The surface that the binder covers on this DUF4143 domain-containing protein from Desulfosarcina is rich in aromatic and aliphatic side chains, drawn from helices, a strand and the loops between them. Charged residues and accessible stretches of backbone lie among them. The binder is a 69-residue minibinder.

The target sequence is: MHYSFSEDRGKHLENLVFRHIREKTEEIYFARNGWECDFTVFQAGRPATLVQVTQHLGRDNLDRELKGLTSGKQFIGNADGLLLVDTADRDLNIPGWIQLRTVKQWLLGWE

The starting binder sequence is: SRKAEIEEAYRNNKEVFIENGMTPEEVRRKFDEVLNAGLSDAEFRAGIAALDAKGIELFKKMLGPARDR

Modelled complex:
């Protein structure tokens, strides 16, 4: 058995987010090569939403998670960024076009 | 202003047009044509919308659609 507990939680978190988005729209896309964001979502009358999901956001993975979002933003500048987490370090620099939210709050529609 | 709107649309879309086969100079001209065509306000809005829609269409081609469940 070589799976870590945190890897298992991360996969479940991605699936939960995907299923929630799928309930709202059929226009959900994956990056072809895995070097872009986890999901890209289109809804009528709204900018594209670039979505990254990670269990914990800290200094050791911040650049990687942001790069997934900024890569898509480069191609479609009229896009919102959504970074969904279980937990995050407190002092992270998040670009203003990216919303950082917990999955729990996002699923409940808070804010 | 129309110039500011064209610059925003150009900035938002230029990379996807380039990735799909246009030169940077061709993209610049494509967007400037909408600015310089002497369009009515309604025609200008439609021109911007068409450029944005094409950008989105090309971007979707770069992605893989979600698998059916």
């Amino acid at each position: 058995m070589h799976y870590s507990f945190s890897e298992d939680r991360g996969k479940h978190l991605e699936n939960l987010v995907f299923r929630h988005i799928r309930e709202k729209t059929e226009e959900i896309y994956f990056a072809r090569n895995g070097w872009e964001c986890d999901f890209t979502v289109f809804q009528a009358g709204r900018p594209a939403t670039l979505v990254q999901v990670t269990q914990h956001l800290g200094r050791d993975n911040l650049d990687r998670e942001l790069k997934g979002l900024t890569s898509g933003k480069q191609f479609i500048g009229n896009a919102d960024g959504l970074l969904l987490v279980d937990t995050a370090d407190r002092d992270l620099n998040i670009p203003g076009w990216i919303q950082l939210r917990t999955v729990k709050q996002w699923l409940l529609g808070w804010e | 202003s129309r110039k500011a709107e064209i610059e925003e649309a150009y900035r938002n879309n230029k990379e996807v047009f380039i990735e799909n086969g246009m030169t940077p100079e061709e993209v610049r001209r494509k967007f400037d044509e909408v600015l310089n065509a002497g369009l009515s306000d309604a025609e200008f809005r439609a021109g911007i919308a068409a450029l944005d829609a094409k950008g989105i269409e090309l971007f979707k081609k770069m992605l893989g659609p979600a698998r059916d469940r």

The binder's first helix lays Glu15, Val16 and Glu19 against target Phe75. Its third helix covers target Phe42, Phe75 and Ile76, and the tail that follows runs along the target loop at Ile28, Tyr29 and Phe30 toward Phe18. All structures and binding effects described here are computed, and none has been checked by experiment. Each mutant is made from, and compared with, the working design, meaning the best one so far.

The first mutant changes binder lysine 60 to arginine and arginine 69 to glutamate. Lys60, in the third helix, forms a salt bridge with target Glu27 and lies against Tyr29 and Phe42, while the terminal Arg69 rests on target Phe18. The mutant comes out behind in the prediction and is set aside. Its position on the target is too uncertain to assign contacts. Arginine preserves the charge at 60, so the cost could lie in its different shape, in the charge reversal at 69, or in both.

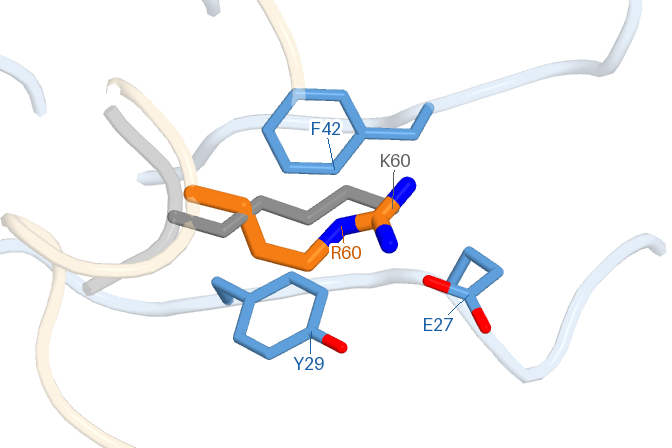
Lysine 60 to arginine is shown with the old side chain in gray, the new one in orange, and target Glu27, Tyr29 and Phe42 in blue. Here and below, any dashes link polar atoms that lie close in one sampled model; the discussion ignores those that don't recur across predictions.

Binder asparagine 12 to threonine is next, together with arginine 67 to tryptophan. Asn12, in the first helix, touches target Gly77 and Asn78 and shares a backbone hydrogen bond with Gly77. Arg67, in the tail, only grazes target Phe30. The pair is predicted to weaken binding greatly, and no reliable binding geometry emerges. A branched threonine may distort the helix where it meets the target, although the bulky tryptophan could also be responsible.

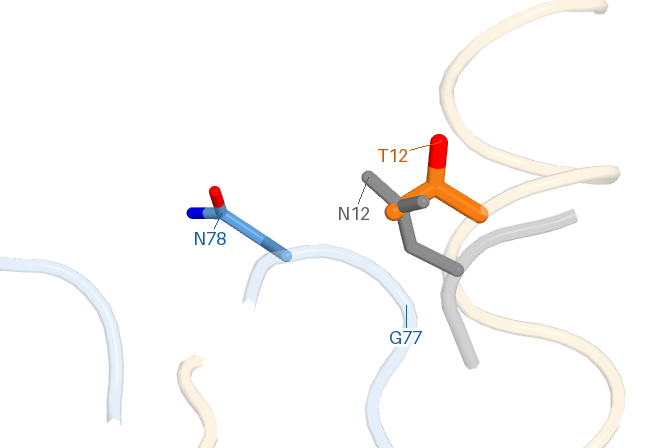
Asparagine 12 to threonine is overlaid on the earlier design's pose, beside target Gly77 and Asn78.

Within the third helix, isoleucine 56 to lysine is combined with lysine 60 to tryptophan. Binder Ile56 nestles against target Phe42 and Ile76, a helical turn from the salt bridge between Lys60 and target Glu27. This mutant falls far behind in the prediction and cannot be placed with confidence. It puts a charge on a nonpolar patch and removes one that had a partner, and either could account for the loss.

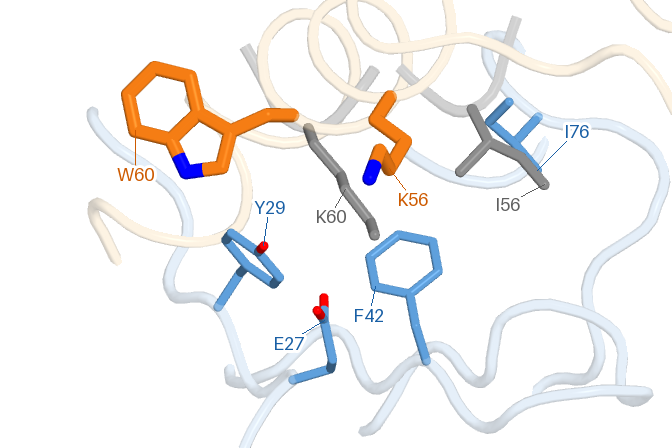
Lysine 60 to tryptophan and isoleucine 56 to lysine are superimposed on the earlier pose, with target Glu27, Tyr29, Phe42 and Ile76.

Phenylalanine 59 to tyrosine adds a hydroxyl to a ring of the third helix that contacts target Phe42, Leu50, Phe75 and Ile76. Predicted binding is essentially unchanged, and the working design keeps phenylalanine. Tyr59 holds on to Phe75 and Ile76 but loses Phe42 and Leu50, while binder Leu63 picks up target Phe30 and Ala31. The interface seems to absorb the hydroxyl by trading contacts.

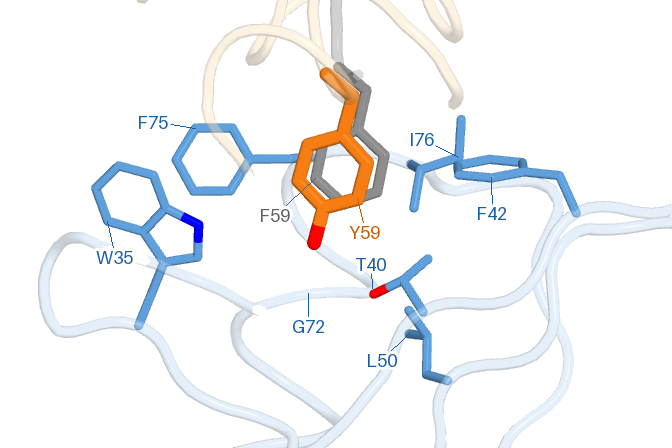
Phenylalanine 59 to tyrosine appears among target residues including Phe42, Leu50, Phe75 and Ile76.

Another mutant joins lysine 60 to glutamate with leucine 63 to glutamine. Binder Lys60 pairs with target Glu27, and Leu63, where the tail begins, sits against target Tyr29 and Thr40. The mutant is predicted to bind much more weakly, with no dependable arrangement of the complex. Repulsion between glutamates is a plausible cause, as is the loss of hydrophobic packing at 63, and their effects cannot be separated.

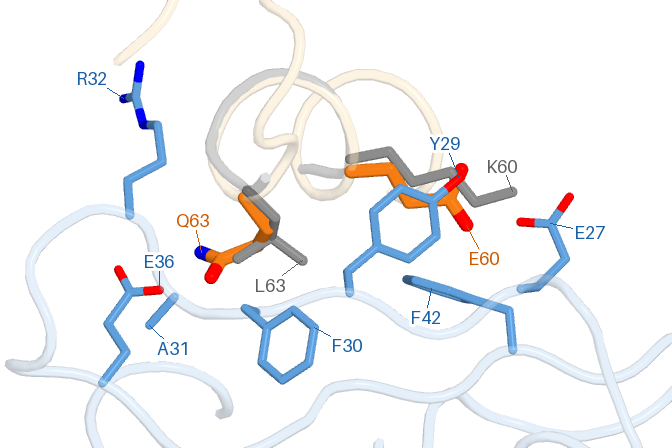
Leucine 63 to glutamine and lysine 60 to glutamate are laid over the earlier pose, near target Glu27, Tyr29, Glu36 and Phe42.

Glycine 64 to glutamine places a side chain on a tail residue whose backbone is hydrogen-bonded to that of target Phe30. The mutation is predicted to strengthen binding and enters the working design. Gln64 keeps the same bond and adds no clear contact of its own, so its contacts do not explain the gain. One possibility is that replacing a flexible glycine lowers the cost of ordering the tail.

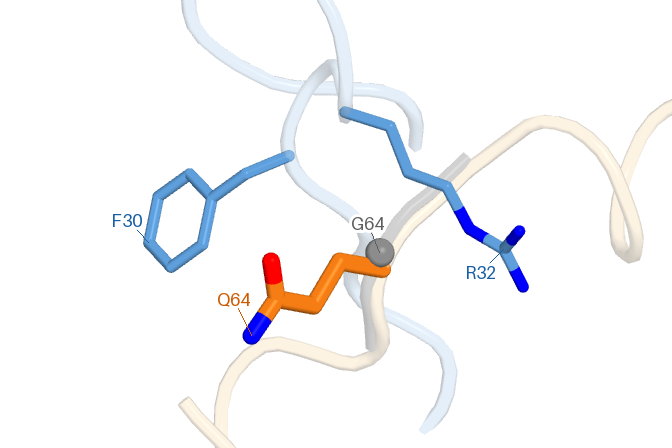
Glycine 64 to glutamine is shown beside target Phe30 and Arg32.

On this new background, asparagine 12 to glutamine lengthens a side chain by one methylene group. Binder Asn12 still touches target Gly77 and bonds to its backbone. The prediction puts the mutant far behind and leaves its placement unresolved. Since the amide is retained, the length and fit of asparagine appear to matter. A hydrogen bond between backbones can depend on the side chain that must fit next to it.

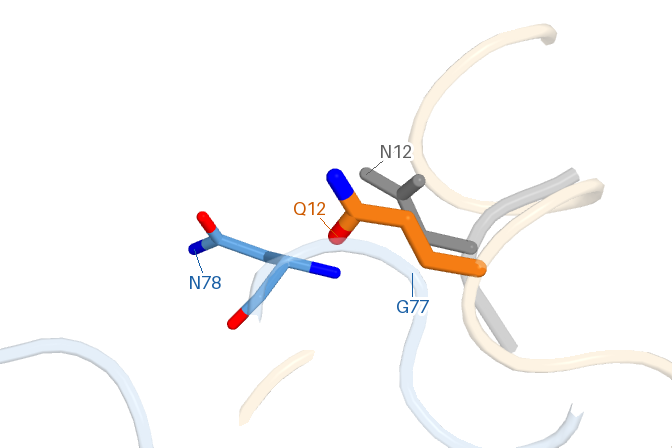
Asparagine 12 to glutamine is superimposed on the earlier pose, with target Gly77 and Asn78.

In the tail, leucine 63 to aspartate is paired with proline 65 to threonine. Both original residues lean on target Tyr29, and Leu63 also contacts target Thr40 and makes a backbone hydrogen bond to Arg32. Much weaker binding is predicted, and the new contacts cannot be read reliably. A carboxylate probably suits the leucine's site poorly, and losing proline may loosen the tail as well.

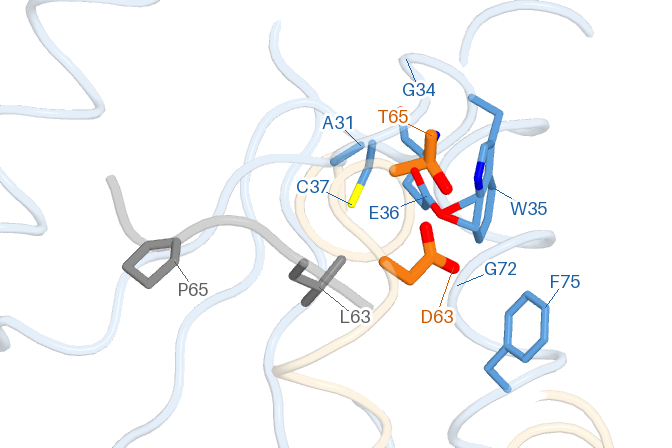
Leucine 63 to aspartate and proline 65 to threonine are overlaid on the earlier pose, near target Ala31, Trp35, Glu36 and Phe75.

Isoleucine 56 to asparagine alters the third helix where it meets target Phe42 and Ile76. This mutant is predicted to bind more weakly. Asn56 still reaches Phe42 but loses Ile76, and binder Phe59 gains a contact with target Thr40. A smaller, polar side chain presumably covers the hydrophobic patch less well.

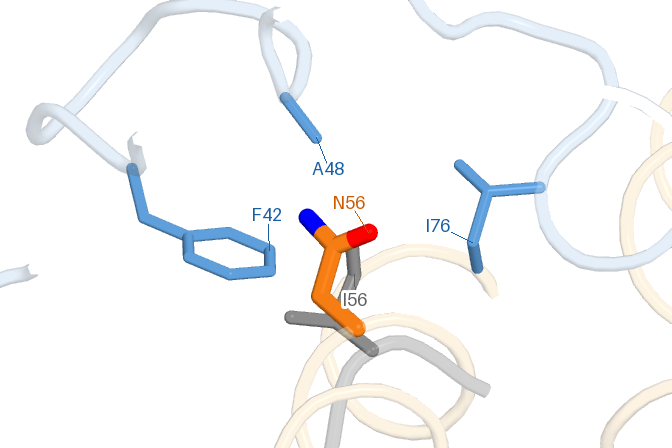
Isoleucine 56 to asparagine is drawn with target Phe42, Ala48 and Ile76.

At the adjacent binder position, glycine 55 to glutamate replaces a residue that just brushes target Ile76. The result lies far behind the working design in the prediction, without a trustworthy bound structure. So faint an original contact does not explain the loss, though there may be little room here for a long, charged side chain.

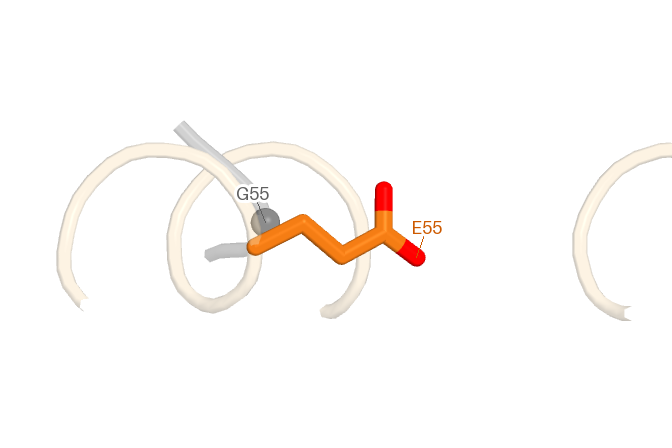
Glycine 55 to glutamate is shown with no target residue near enough to be drawn.

Asparagine 12 to proline returns to the binder residue that lies against target Gly77 and bonds to its backbone. The mutation is predicted to weaken binding severely, and the binder's position becomes uncertain. Proline lacks a backbone NH and tends to disrupt helices, but given the glutamine result, losing the particular fit of asparagine may be reason enough.

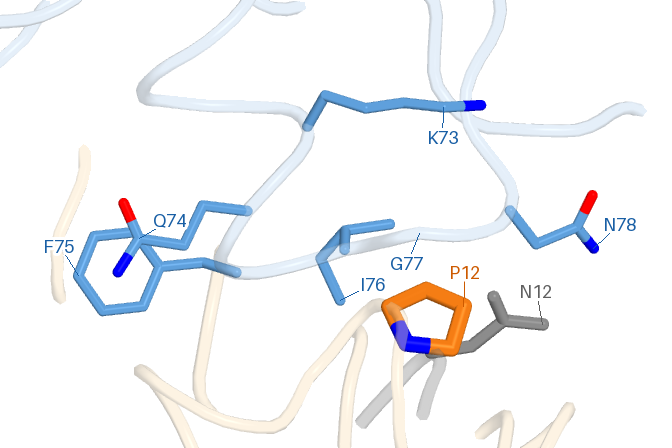
Asparagine 12 to proline is laid over the earlier pose, alongside the target segment from Lys73 to Asn78.

Also in the first helix, asparagine 12 to lysine is combined with glutamate 15 to aspartate. Binder Asn12 meets target Gly77, and Glu15 lies across target Gln74 and Phe75. The mutant comes out far behind in the prediction, with no well-defined interface. That agrees with the other replacements of Asn12, although shortening residue 15 may contribute.

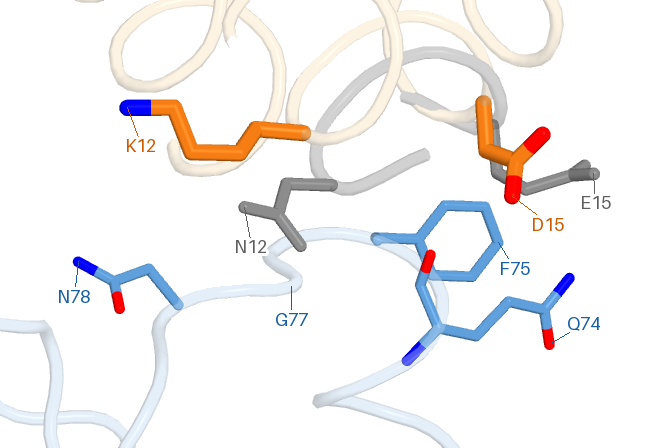
Asparagine 12 to lysine and glutamate 15 to aspartate appear with target Gln74, Phe75, Gly77 and Asn78.

Isoleucine 56 to leucine moves the branch point of the binder side chain that contacts target Phe42 and Ile76. Weaker binding is predicted. Leu56 keeps both partners, and binder Phe59 and Leu63 even gain contact with Phe42, so the contacts alone do not account for the result. Taken with the asparagine mutant, it suggests that this site responds to shape as well as hydrophobicity.

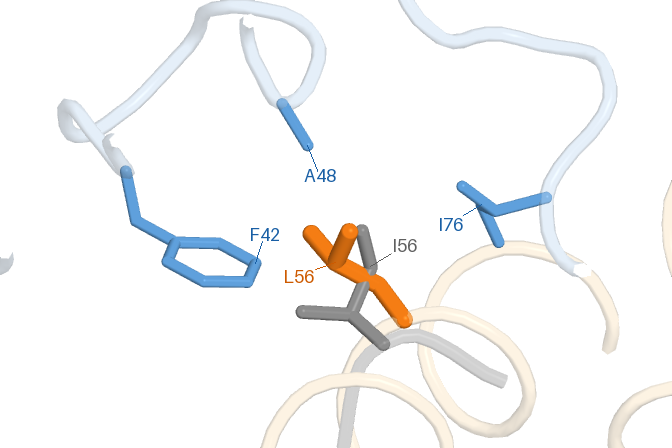
Isoleucine 56 to leucine is shown against target Phe42, Ala48 and Ile76.

Alanine 66 to tyrosine enlarges a tail residue that touches target Phe18, Ile28 and Phe30 and forms a backbone hydrogen bond with Ile28. In the prediction, this mutant trails the working design. Tyr66 retains the bond and the contacts with both phenylalanines but no longer packs against Ile28. The ring may be awkward to accommodate while the tail stays on its existing path.

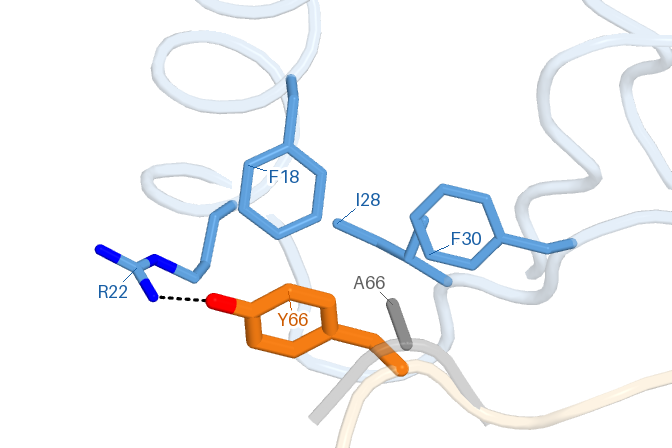
Alanine 66 to tyrosine is drawn among target Phe18, Arg22, Ile28 and Phe30.

Asparagine 13 to valine comes together with glutamine 64 to serine. Binder Asn13, in the first helix, skims target Phe75 and Ile76, while Gln64 holds the backbone bond to target Phe30. The mutant is predicted to bind more tightly, and both mutations pass into the working design. Val13 remains at the margin, whereas Ser64 keeps the bond and also packs against Phe30. Binder Asn12 gains a hydrogen bond to the backbone of target Asn78, binder Phe59 regains target Phe42, and binder Leu63 loses its bond to target Arg32. Closer seating of the tail or a less polar residue near the hydrophobic patch could be responsible, so neither mutation can be credited alone.

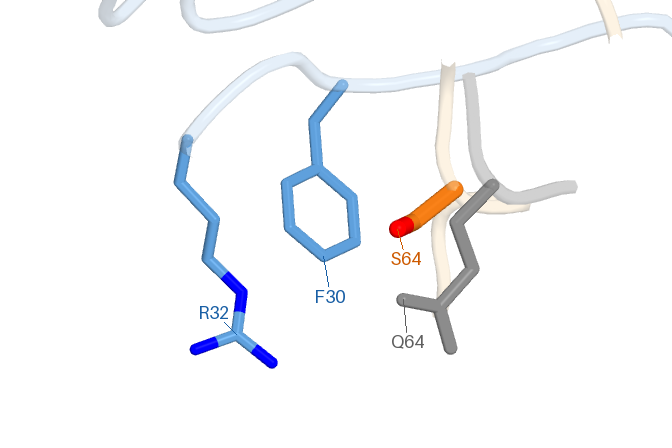
Glutamine 64 to serine appears beside target Phe30 and Arg32.

Alanine 66 to glutamate puts a charge on the binder residue that now contacts target Phe18 and Ile28 and bonds to the Ile28 backbone. The mutant comes out ahead in the prediction and becomes the working design. Glu66 gives up those interactions and only grazes target Phe30. Instead, binder Arg67 settles on target Phe18 and hydrogen-bonds to Asn15, and binder Leu63 reaches target Glu36. Contacts from binder Phe59 to target Trp35 and from binder Arg69 to target Phe30 disappear. The benefit seems indirect: unlike tyrosine, glutamate leaves the nonpolar site, perhaps letting the tail rearrange around Arg67.

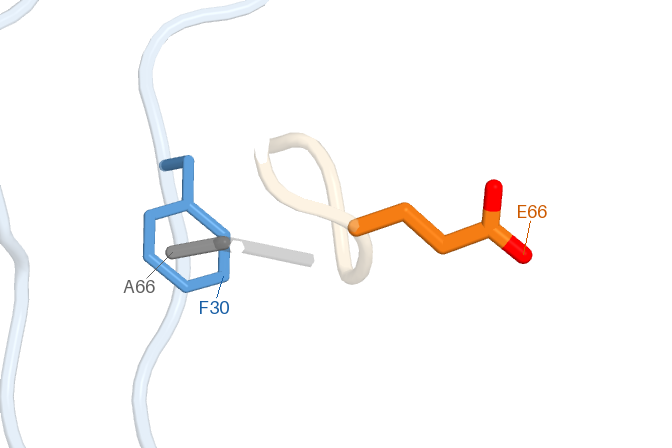
Alanine 66 to glutamate is shown near target Phe30, with the old binder overlaid on the new pose.

This design is the best overall and stands far ahead of the start in the prediction, with a confidently modeled interface. Its net changes are asparagine 13 to valine, glycine 64 to serine and alanine 66 to glutamate.

The final binder sequence is: SRKAEIEEAYRNVKEVFIENGMTPEEVRRKFDEVLNAGLSDAEFRAGIAALDAKGIELFKKMLSPERDR

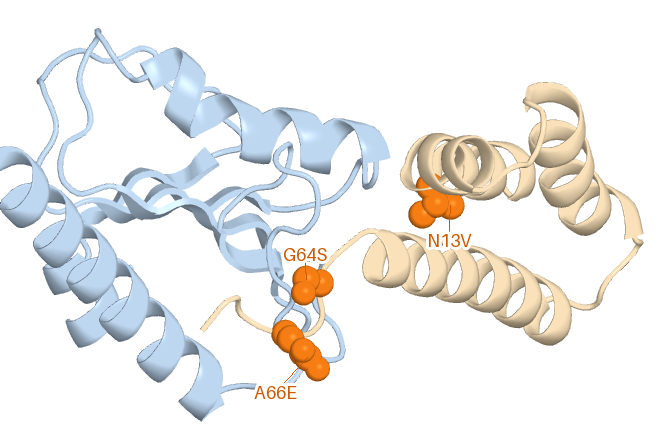
The whole final complex has the target in pale blue, the binder in pale orange, and the side chains that differ from the start as orange spheres.

For this target, the predictions favor a hydrophobic center flanked by backbone hydrogen bonds. Binder Ile56 and Phe59 cover target Phe42 and Ile76, while binder Glu15, Val16, Glu19, Phe59 and Met62 surround target Phe75. Isoleucine is preferred at 56 over leucine or asparagine, and either phenylalanine or tyrosine serves at 59. On one flank, binder Asn12 bonds to the backbone of target Gly77 and Asn78, and even glutamine is a poor substitute. On the other, binder Lys60 pairs with target Glu27 and joins Leu63 against target Tyr29. Both appear worth keeping, though they are altered only in double mutants.

The tail offers the most room for predicted improvement. The favored arrangement has serine or glutamine at 64 bonded to the backbone of target Phe30, with serine tested only alongside Val13. It also has glutamate at 66, with binder Arg67 lying on target Phe18 and Phe30 and engaging Glu14 and Asn15, despite the like charge of nearby Lys11. The predictions argue against replacing Asn12, putting glutamate at 55 or tyrosine at 66, and, less certainly, removing the positive charge at 60 or making 63 polar.